Client: The target is a Fido domain-containing protein from Bacilli. Its helices mix greasy and aromatic side chains with charges of both signs, so a nanobody must cover hydrophobic surface without stranding a charge.

Target: MTKFLTEKEIITLNYLVIKKYTPLEEIRVKEPGLLESAVYRPQQSVFGEGAYPSIWLKAAALYESLAKNHPFAGGNKRTSFIALYQFLWINGYQLRADEKEAEDFTVHMVKKKPPLLLEEIAEWIEKYAERRF

Starting nanobody: EVQLVESGGGVVQPGGSLRLSCAASGFTTDPDLMYWYRQAAGIERELIARISDDGPPEYVDSVKGRFTISRDNSENTMYLQMNSLRAEDTGLYYCAALVLEDYGFYFSNYWGQGTLVTVSS

Predicted starting complex, target first:
Amino acid sequence: MTKFLTEKEIITLNYLVIKKYTPLEEIRVKEPGLLESAVYRPQQSVFGEGAYPSIWLKAAALYESLAKNHPFAGGNKRTSFIALYQFLWINGYQLRADEKEAEDFTVHMVKKKPPLLLEEIAEWIEKYAERRF
Amino acid sequence: EVQLVESGGGVVQPGGSLRLSCAASGFTTDPDLMYWYRQAAGIERELIARISDDGPPEYVDSVKGRFTISRDNSENTMYLQMNSLRAEDTGLYYCAALVLEDYGFYFSNYWGQGTLVTVSS
């Protein structure tokens, strides 16, 4: 059974990344509704079935939404990636992308026009994920 | 080498108490967030408590009021005081840590090996 991060957990991750990397940025949930939307997207149903049947699609949904919805005053890209990392970790996987690969992909996902398909994001995630337990 | 080593597990009767310890070694910087997870037979690991270096501890509803997480940075040790234990608390208890690395988009998670808690009459 898939484990999901809560809004509180993701707010904590945003606090930690700002405190560590950009401590002069404001720590605040800017758009609470957009945060809720991003956090619950992996669990959404369409026509009585899960919209994101694989763990990779669920991870991609969370990661994309946090990065693009901008629910926080700052740190949205870093928060999206650490949330992806933590989501995989609590489900028994470790994401093994190095720092440059992770940052480059996060920027690419946010900036690409037309947007990447969710399946493309999920494939990137699966490529770098290793089973831990 | 970074290690998290749990101890203090054992067999206890319902209503009893145990104190778990997680000794941390090999970290170049203190973890930003530390956790206790548990895993009952046939179930996935579940978060039960977490603590940062400067915020209040947080707990899941099933353990609030019974369990207390704390951290002693002078000994590099985190604790879980478990009171009023119930049969459903039986499982492997894992210490975990999150480190935000200096490299931007680089984070490290660590698991301990687990310590067994059995609550039975």

Consultant: Every structure here, and every gain, loss or tie, is computed rather than measured. Numbering runs sequentially along each chain, not by an antibody scheme.

Client: The starting nanobody is our working design. In its CDR3 loop, Glu101's backbone bonds to target Tyr21, Tyr103 touches target Glu99, and Phe105 nestles among target residues including Arg78, Phe81 and Ala102. Determine whether binding rises after Glu101Ser, Tyr103Arg and Phe105Pro.

Consultant: No, predicted binding falls sharply, and no reliable pose emerges. Losing the large ring is a plausible cause, though the mutations cannot be separated.

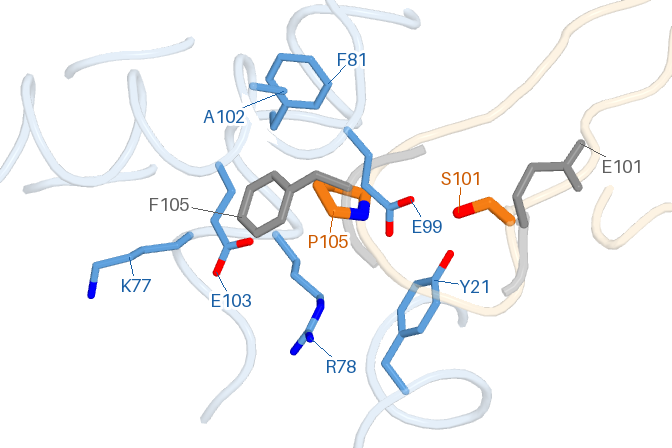
Phe105Pro and Glu101Ser near target Tyr21, Arg78 and Phe81, with old side chains gray, new ones orange and target residues blue. Throughout, dashed lines are the polar contacts of just the one model drawn; the discussion ignores those that don't recur across predictions.

Client: Gly104's backbone bonds to target Glu99, while Asn109 bonds to target Gln86 and touches Tyr85 and Trp89. Could Gly104Lys with Asn109Arg weaken the interaction?

Consultant: Yes, it likely weakens it greatly. The modelled placement is uncertain, but arginine may be too long for asparagine's niche.

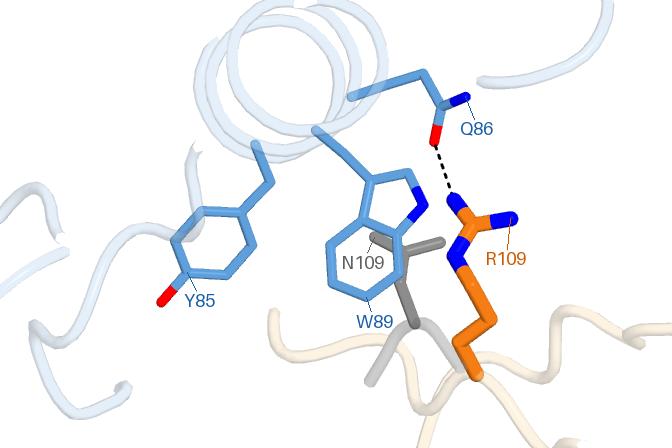
Asn109Arg beside target Tyr85, Gln86 and Trp89.

Client: Asp53 in CDR2 only grazes target Lys19, as Tyr110 in CDR3 does target Trp89. If Asp53Arg and Tyr110Met were made, would binding suffer?

Consultant: Yes, predicted binding would suffer badly, with no dependable pose. Such marginal contacts don't explain so large a loss.

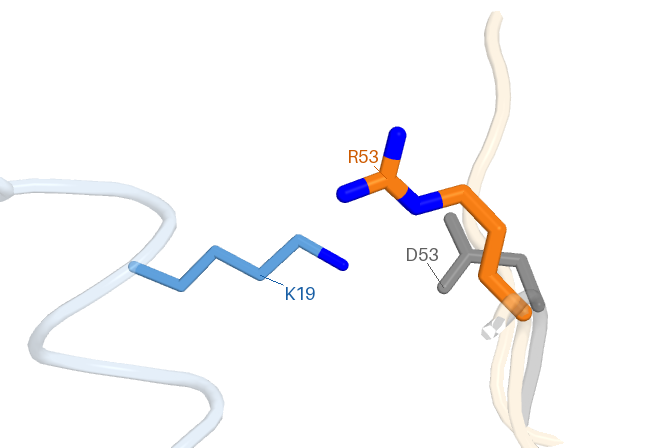
Asp53Arg near target Lys19, overlaid on the earlier pose.

Client: Phe105Gln replaces the ring beside target Phe81, and Tyr110Ile the one brushing target Trp89. Tell me plainly whether they help or harm.

Consultant: They harm predicted binding severely, leaving the pose unresolved. Polar glutamine probably substitutes poorly for a well-packed ring.

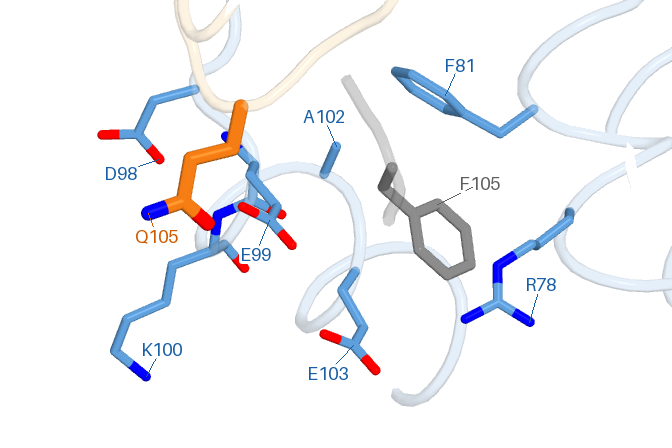
Phe105Gln among target Arg78, Phe81 and Glu99, overlaid on the earlier pose.

Client: Phe107 lies against target Tyr21, Phe81, Ile82 and Tyr85, sharing partners with the binder's Phe105 and Asn109. Does binding rise after Phe105Leu, Phe107Ile and Asn109Arg?

Consultant: No, it is computed to fall steeply, without a trustworthy pose. Smaller aliphatic groups may underfill the rings' space, or the arginine may be responsible.

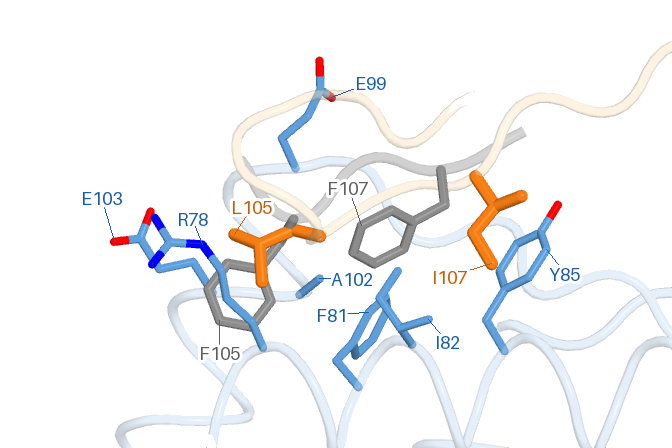
Phe105Leu and Phe107Ile near target Phe81, Ile82 and Tyr85.

Client: Tyr35 in CDR1 meets target Gln86 and Trp89, Leu100 in CDR3 tucks against target Leu16, Val17 and Ile82, and Gly104 bonds to target Glu99. Could Tyr35Ile, Leu100Trp and Gly104Leu weaken the interaction?

Consultant: Yes, a large loss is expected, and the candidate finds no convincing placement. Tryptophan may overcrowd leucine's site, and isoleucine lacks tyrosine's hydrogen-bonding hydroxyl.

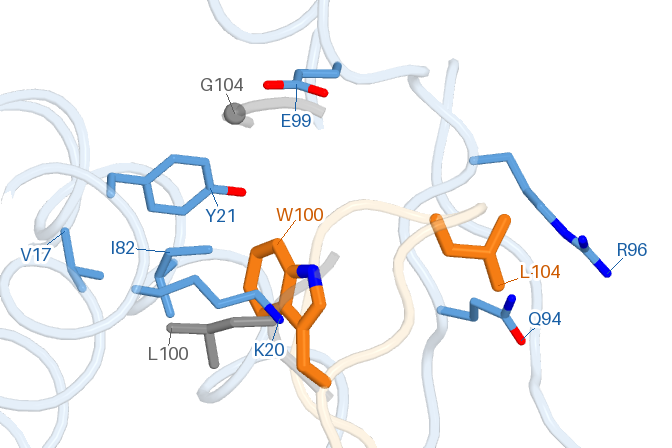
Leu100Trp and Gly104Leu with target Val17, Tyr21, Ile82 and Glu99.

Client: Gly104 offers target Glu99 only its backbone, and Tyr106 skims target Tyr21 and Glu99. If Gly104Lys and Tyr106His were made, would binding suffer?

Consultant: No, predicted binding would actually improve greatly, so both enter the working design. Lys104 rests on target Tyr21 and forms a salt bridge with target Glu103, while His106 settles against target Glu99. Lysine plausibly suits this spot by offering a hydrocarbon stem to the ring and a positive tip to the acid. That casts suspicion on Asn109Arg in the earlier pairing.

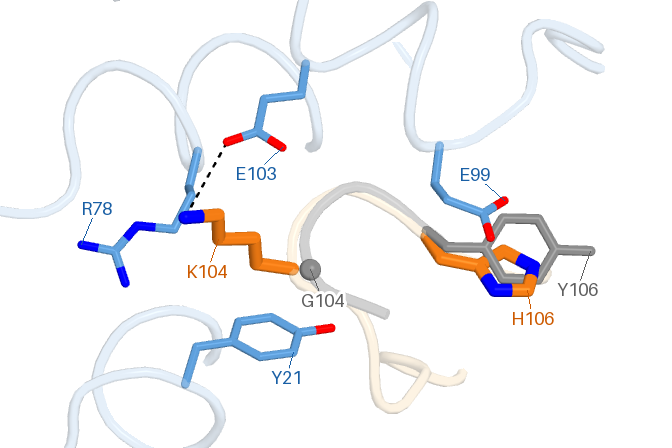
Gly104Lys and Tyr106His with target Tyr21, Glu99 and Glu103.

Client: Asp102 pairs with target Lys20, and Phe105 sits between the target helices bearing Phe81 and Ala102. Plainly, do Asp102Tyr and Phe105Tyr help or harm?

Consultant: They help, by prediction, and both are kept. Tyr105 retains the ring's contacts except target Lys77. Tyr102 hardly reaches target Tyr21, but binder Asp32 takes over the salt bridge to Lys20. That may make both swaps affordable, though it doesn't reveal which drives the gain.

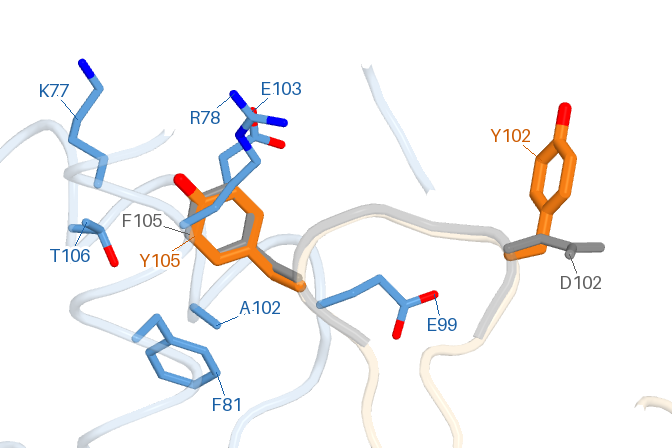
Phe105Tyr and Asp102Tyr, with target Arg78, Phe81 and Thr106.

Client: Tyr105 and Phe107 both lean on target Phe81. Determine whether binding rises after Tyr105Pro and Phe107Ile.

Consultant: No, modelled binding drops sharply. The pose shifts, neither replacement reaches Phe81, and the backbone bond from position 107 to target Tyr85 disappears. Binder Leu98, Tyr103 and Lys104 lose contacts too, suggesting that the rings position the whole loop.

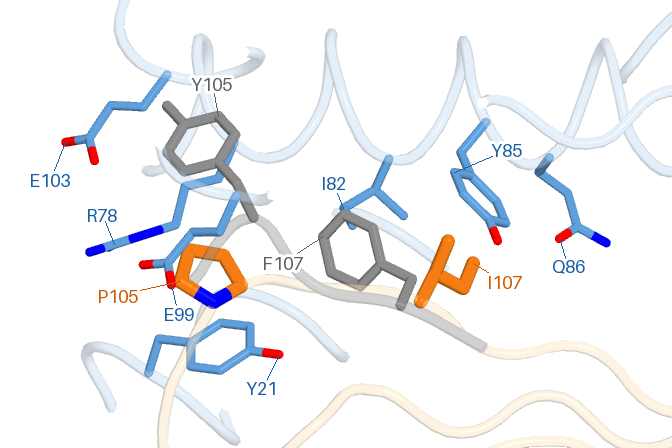
Tyr105Pro and Phe107Ile near target Arg78, Ile82 and Tyr85.

Client: In CDR3, Ala96 touches target Trp89, Tyr103 target Glu99, and Phe107 the patch around target Ile82. Could Ala96Phe, Tyr103Arg and Phe107Ile weaken the interaction?

Consultant: Yes, the prediction is much weaker, with no settled pose. Phenylalanine may not fit alanine's space, and losing the ring at 107 could compound that.

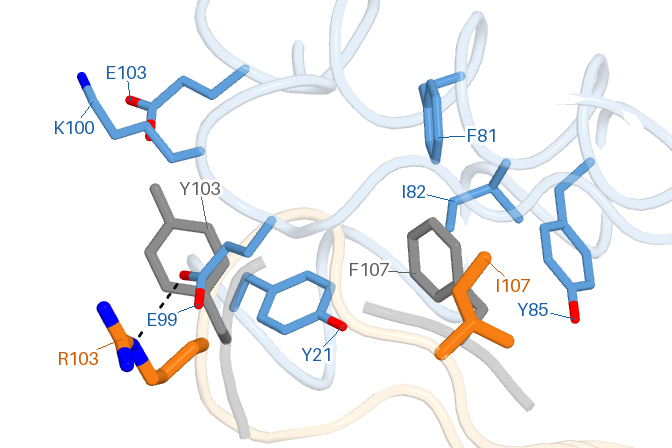
Phe107Ile and Tyr103Arg near target Phe81, Tyr85 and Glu99.

Client: Arg50 in CDR2 touches target Glu9 and bonds to target Thr12 and Lys8's backbone. Tyr102 grazes target Tyr21, and Tyr103 touches target Glu99. Would binding suffer with Arg50Tyr, Tyr102Val and Tyr103Arg?

Consultant: No, it is predicted to improve, and all three join the working design. Arg103 adds a salt bridge to target Glu99. Tyr50 lies over target Glu9 and Thr12, bonding to the former's backbone, while Val102 stays peripheral. Binder Glu58 also pairs with target Lys8, so better charge matching may explain the combined gain.

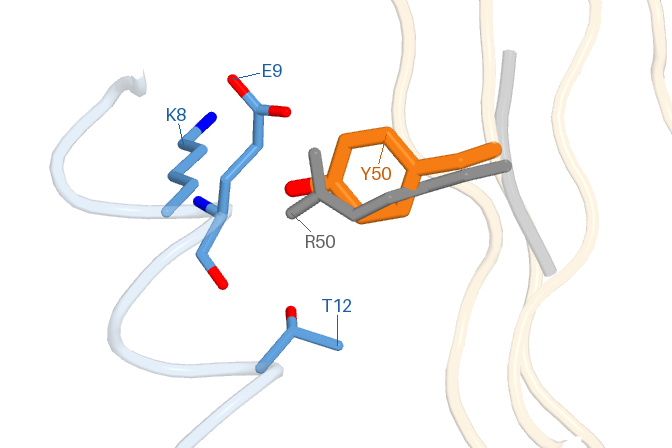
Arg50Tyr beside target Lys8, Glu9 and Thr12.

Client: Asp32 in CDR1 touches target Leu16 and pairs with Lys20, while Phe107 covers target Phe81, Ile82 and Tyr85. Tell me whether Asp32Ser with Phe107Gly helps or harms.

Consultant: It harms predicted binding. Ser32 keeps the Leu16 contact without the salt bridge, and Gly107 keeps only the backbone bond to Tyr85. Binder Lys104 also sits near the like-charged target Arg78. Any of these could contribute.

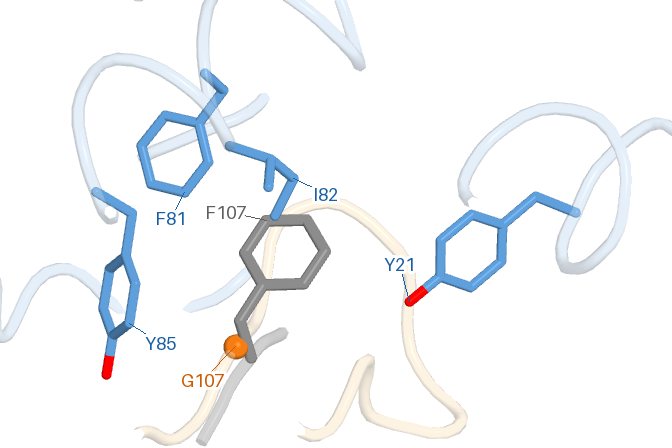
Phe107Gly with target Phe81, Ile82 and Tyr85.

Client: Tyr105 fills the space by target Phe81, and Asn109 meets target Gln86 and Trp89. Does binding rise after Tyr105Pro and Asn109Arg?

Consultant: No, computed binding plunges, and no credible pose remains. Proline removes the ring and constrains the backbone, while arginine may disrupt the bond to Gln86.

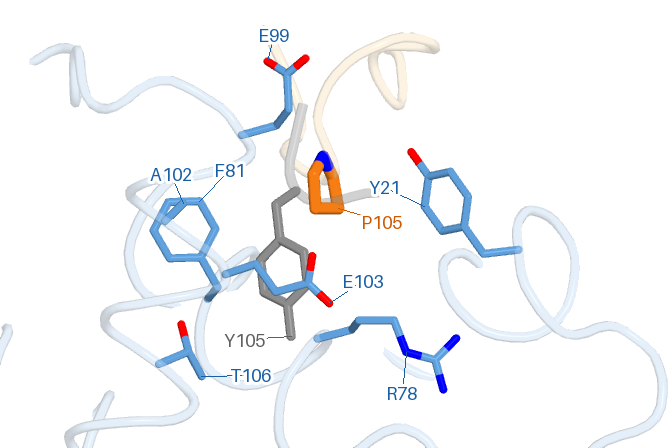
Tyr105Pro among target Arg78, Phe81 and Glu103, overlaid on the earlier pose.

Client: Lys104 spans target Tyr21 and Glu103, and Asn109 bonds to target Gln86. Could Lys104Tyr with Asn109Arg weaken the interaction?

Consultant: Yes, it is expected to weaken greatly, with the pose in doubt. Tyrosine cannot keep the salt bridge. Every candidate carrying Asn109Arg fares badly, although none isolates it.

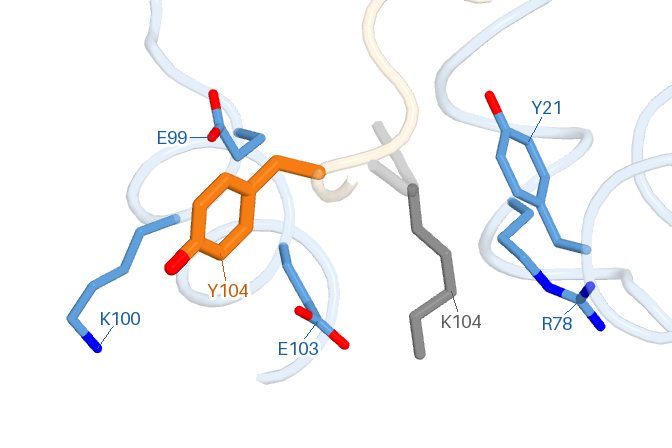
Lys104Tyr near target Tyr21 and Glu103, overlaid on the earlier pose.

Client: Tyr50 covers target Glu9 and Thr12, and Leu100 sits against target Leu16, Val17 and Ile82. If Tyr50Thr and Leu100Glu were made, would binding suffer?

Consultant: Yes, heavily, according to the prediction, which gives no firm placement. Burying a carboxylate among greasy side chains is probably costly, and threonine offers less surface than tyrosine.

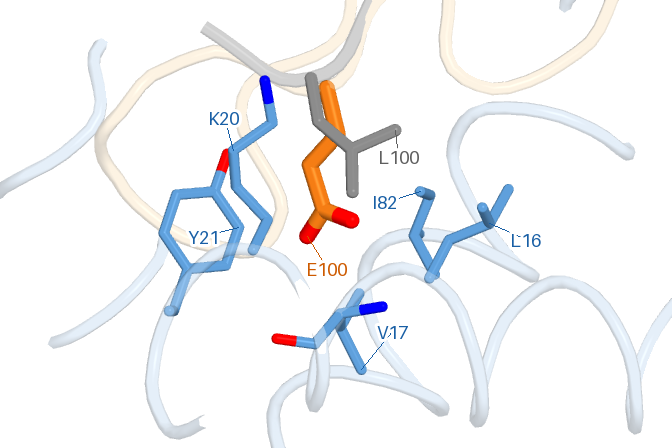
Leu100Glu against target Leu16, Val17 and Ile82, overlaid on the earlier pose.

Client: Asp32 contacts target Leu16 and Lys20, and Glu101 holds target Tyr21 through its own backbone. Plainly, do Asp32Met and Glu101Trp help or harm?

Consultant: Neither, really: predicted binding is about level, so the working design stands. Met32 trades the salt bridge for packing along target Leu16, Lys19 and Lys20, perhaps an even exchange. Trp101 keeps the backbone bond, which needs no particular side chain.

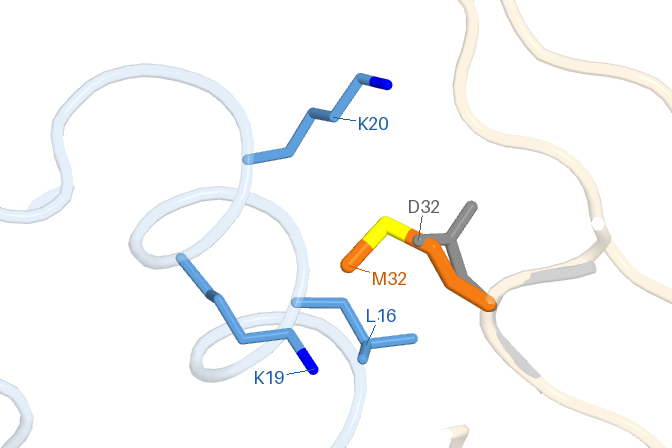
Asp32Met beside target Leu16, Lys19 and Lys20.

Client: Tyr105 reaches target Phe81, Ala102 and Thr106, and Phe107 both touches and bonds to target Tyr85. Determine whether binding rises after Tyr105Ile and Phe107Trp.

Consultant: No, modelled binding falls. Ile105 misses those partners, touching target Tyr21, Arg78 and Glu99. Trp107 still covers its patch but loses the backbone bond. Extra bulk at 107 apparently cannot make up for these losses.

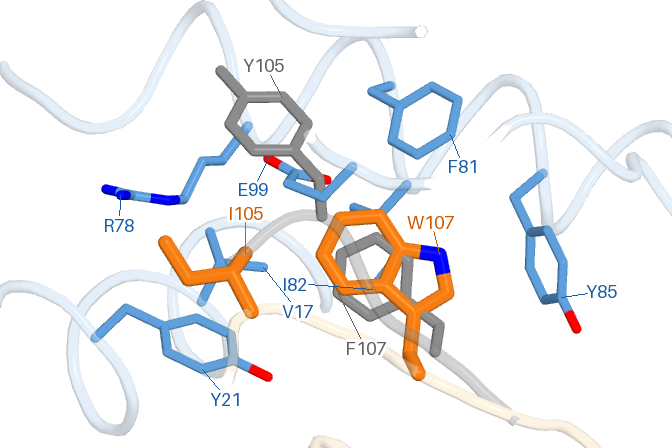
Tyr105Ile and Phe107Trp near target Tyr21, Phe81 and Tyr85, with the old binder overlaid on the new pose.

Client: Asp54 in CDR2 bonds to target Tyr15 and pairs with Lys19, Arg103 pairs with target Glu99, and Phe107 rests by target Ile82. Could Asp54Tyr, Arg103Ile and Phe107Ile weaken the interaction?

Consultant: Yes, it is predicted to weaken. Tyr54 lies against target Ile11, Thr12 and Tyr15, Ile103 still touches target Glu99, and Ile107 keeps its predecessor's partners. Both salt bridges vanish, however, and binder Lys104 nears target Arg78, so poorer electrostatics is a reasonable inference.

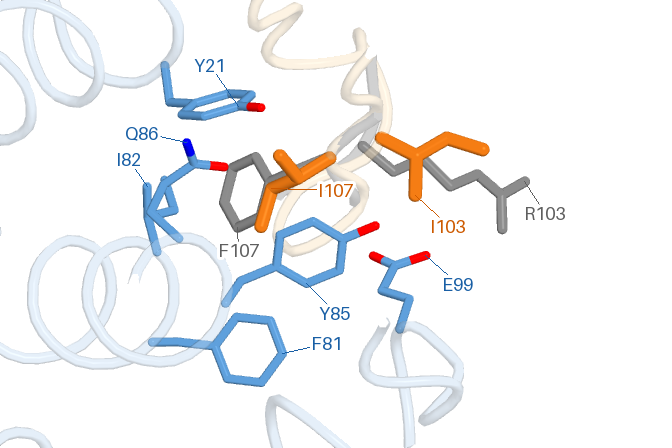
Phe107Ile and Arg103Ile with target Phe81, Tyr85 and Glu99.

Client: Which design comes out best overall?

Consultant: The one carrying Arg50Tyr, Asp102Val, Tyr103Arg, Gly104Lys, Phe105Tyr and Tyr106His. It has a confidently modelled interface and far better predicted binding than the start.

Final nanobody: EVQLVESGGGVVQPGGSLRLSCAASGFTTDPDLMYWYRQAAGIERELIAYISDDGPPEYVDSVKGRFTISRDNSENTMYLQMNSLRAEDTGLYYCAALVLEVRKYHFSNYWGQGTLVTVSS

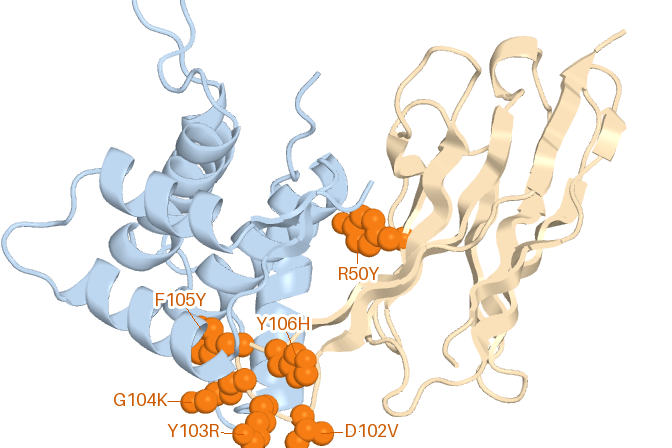
The whole final complex, with the target pale blue, the binder pale orange and the changed side chains as orange spheres.

Client: So what does this target want from a binder?

Consultant: The predictions favor a CDR3 with a hydrophobic core: leucine at 100 against target Leu16, Val17 and Ile82, tyrosine or phenylalanine at 105, and phenylalanine at 107, both rings meeting target Phe81. Compact Ala96 and Asn109 appear to suit the surface around target Trp89, and Tyr50 that around target Thr12.

Around the core they favor complementary charges: binder Arg103 and Lys104 facing target Glu99 and Glu103, and binder Asp54 and Glu58 facing target Lys19 and Lys8. Binder positions 32, 101 and 102 look more forgiving.

They disfavor removing the rings, putting charge or extra bulk at 100, lengthening 109 to arginine, and giving up several salt bridges at once. Because the mutations come in groups, each preference at a single position remains an inference.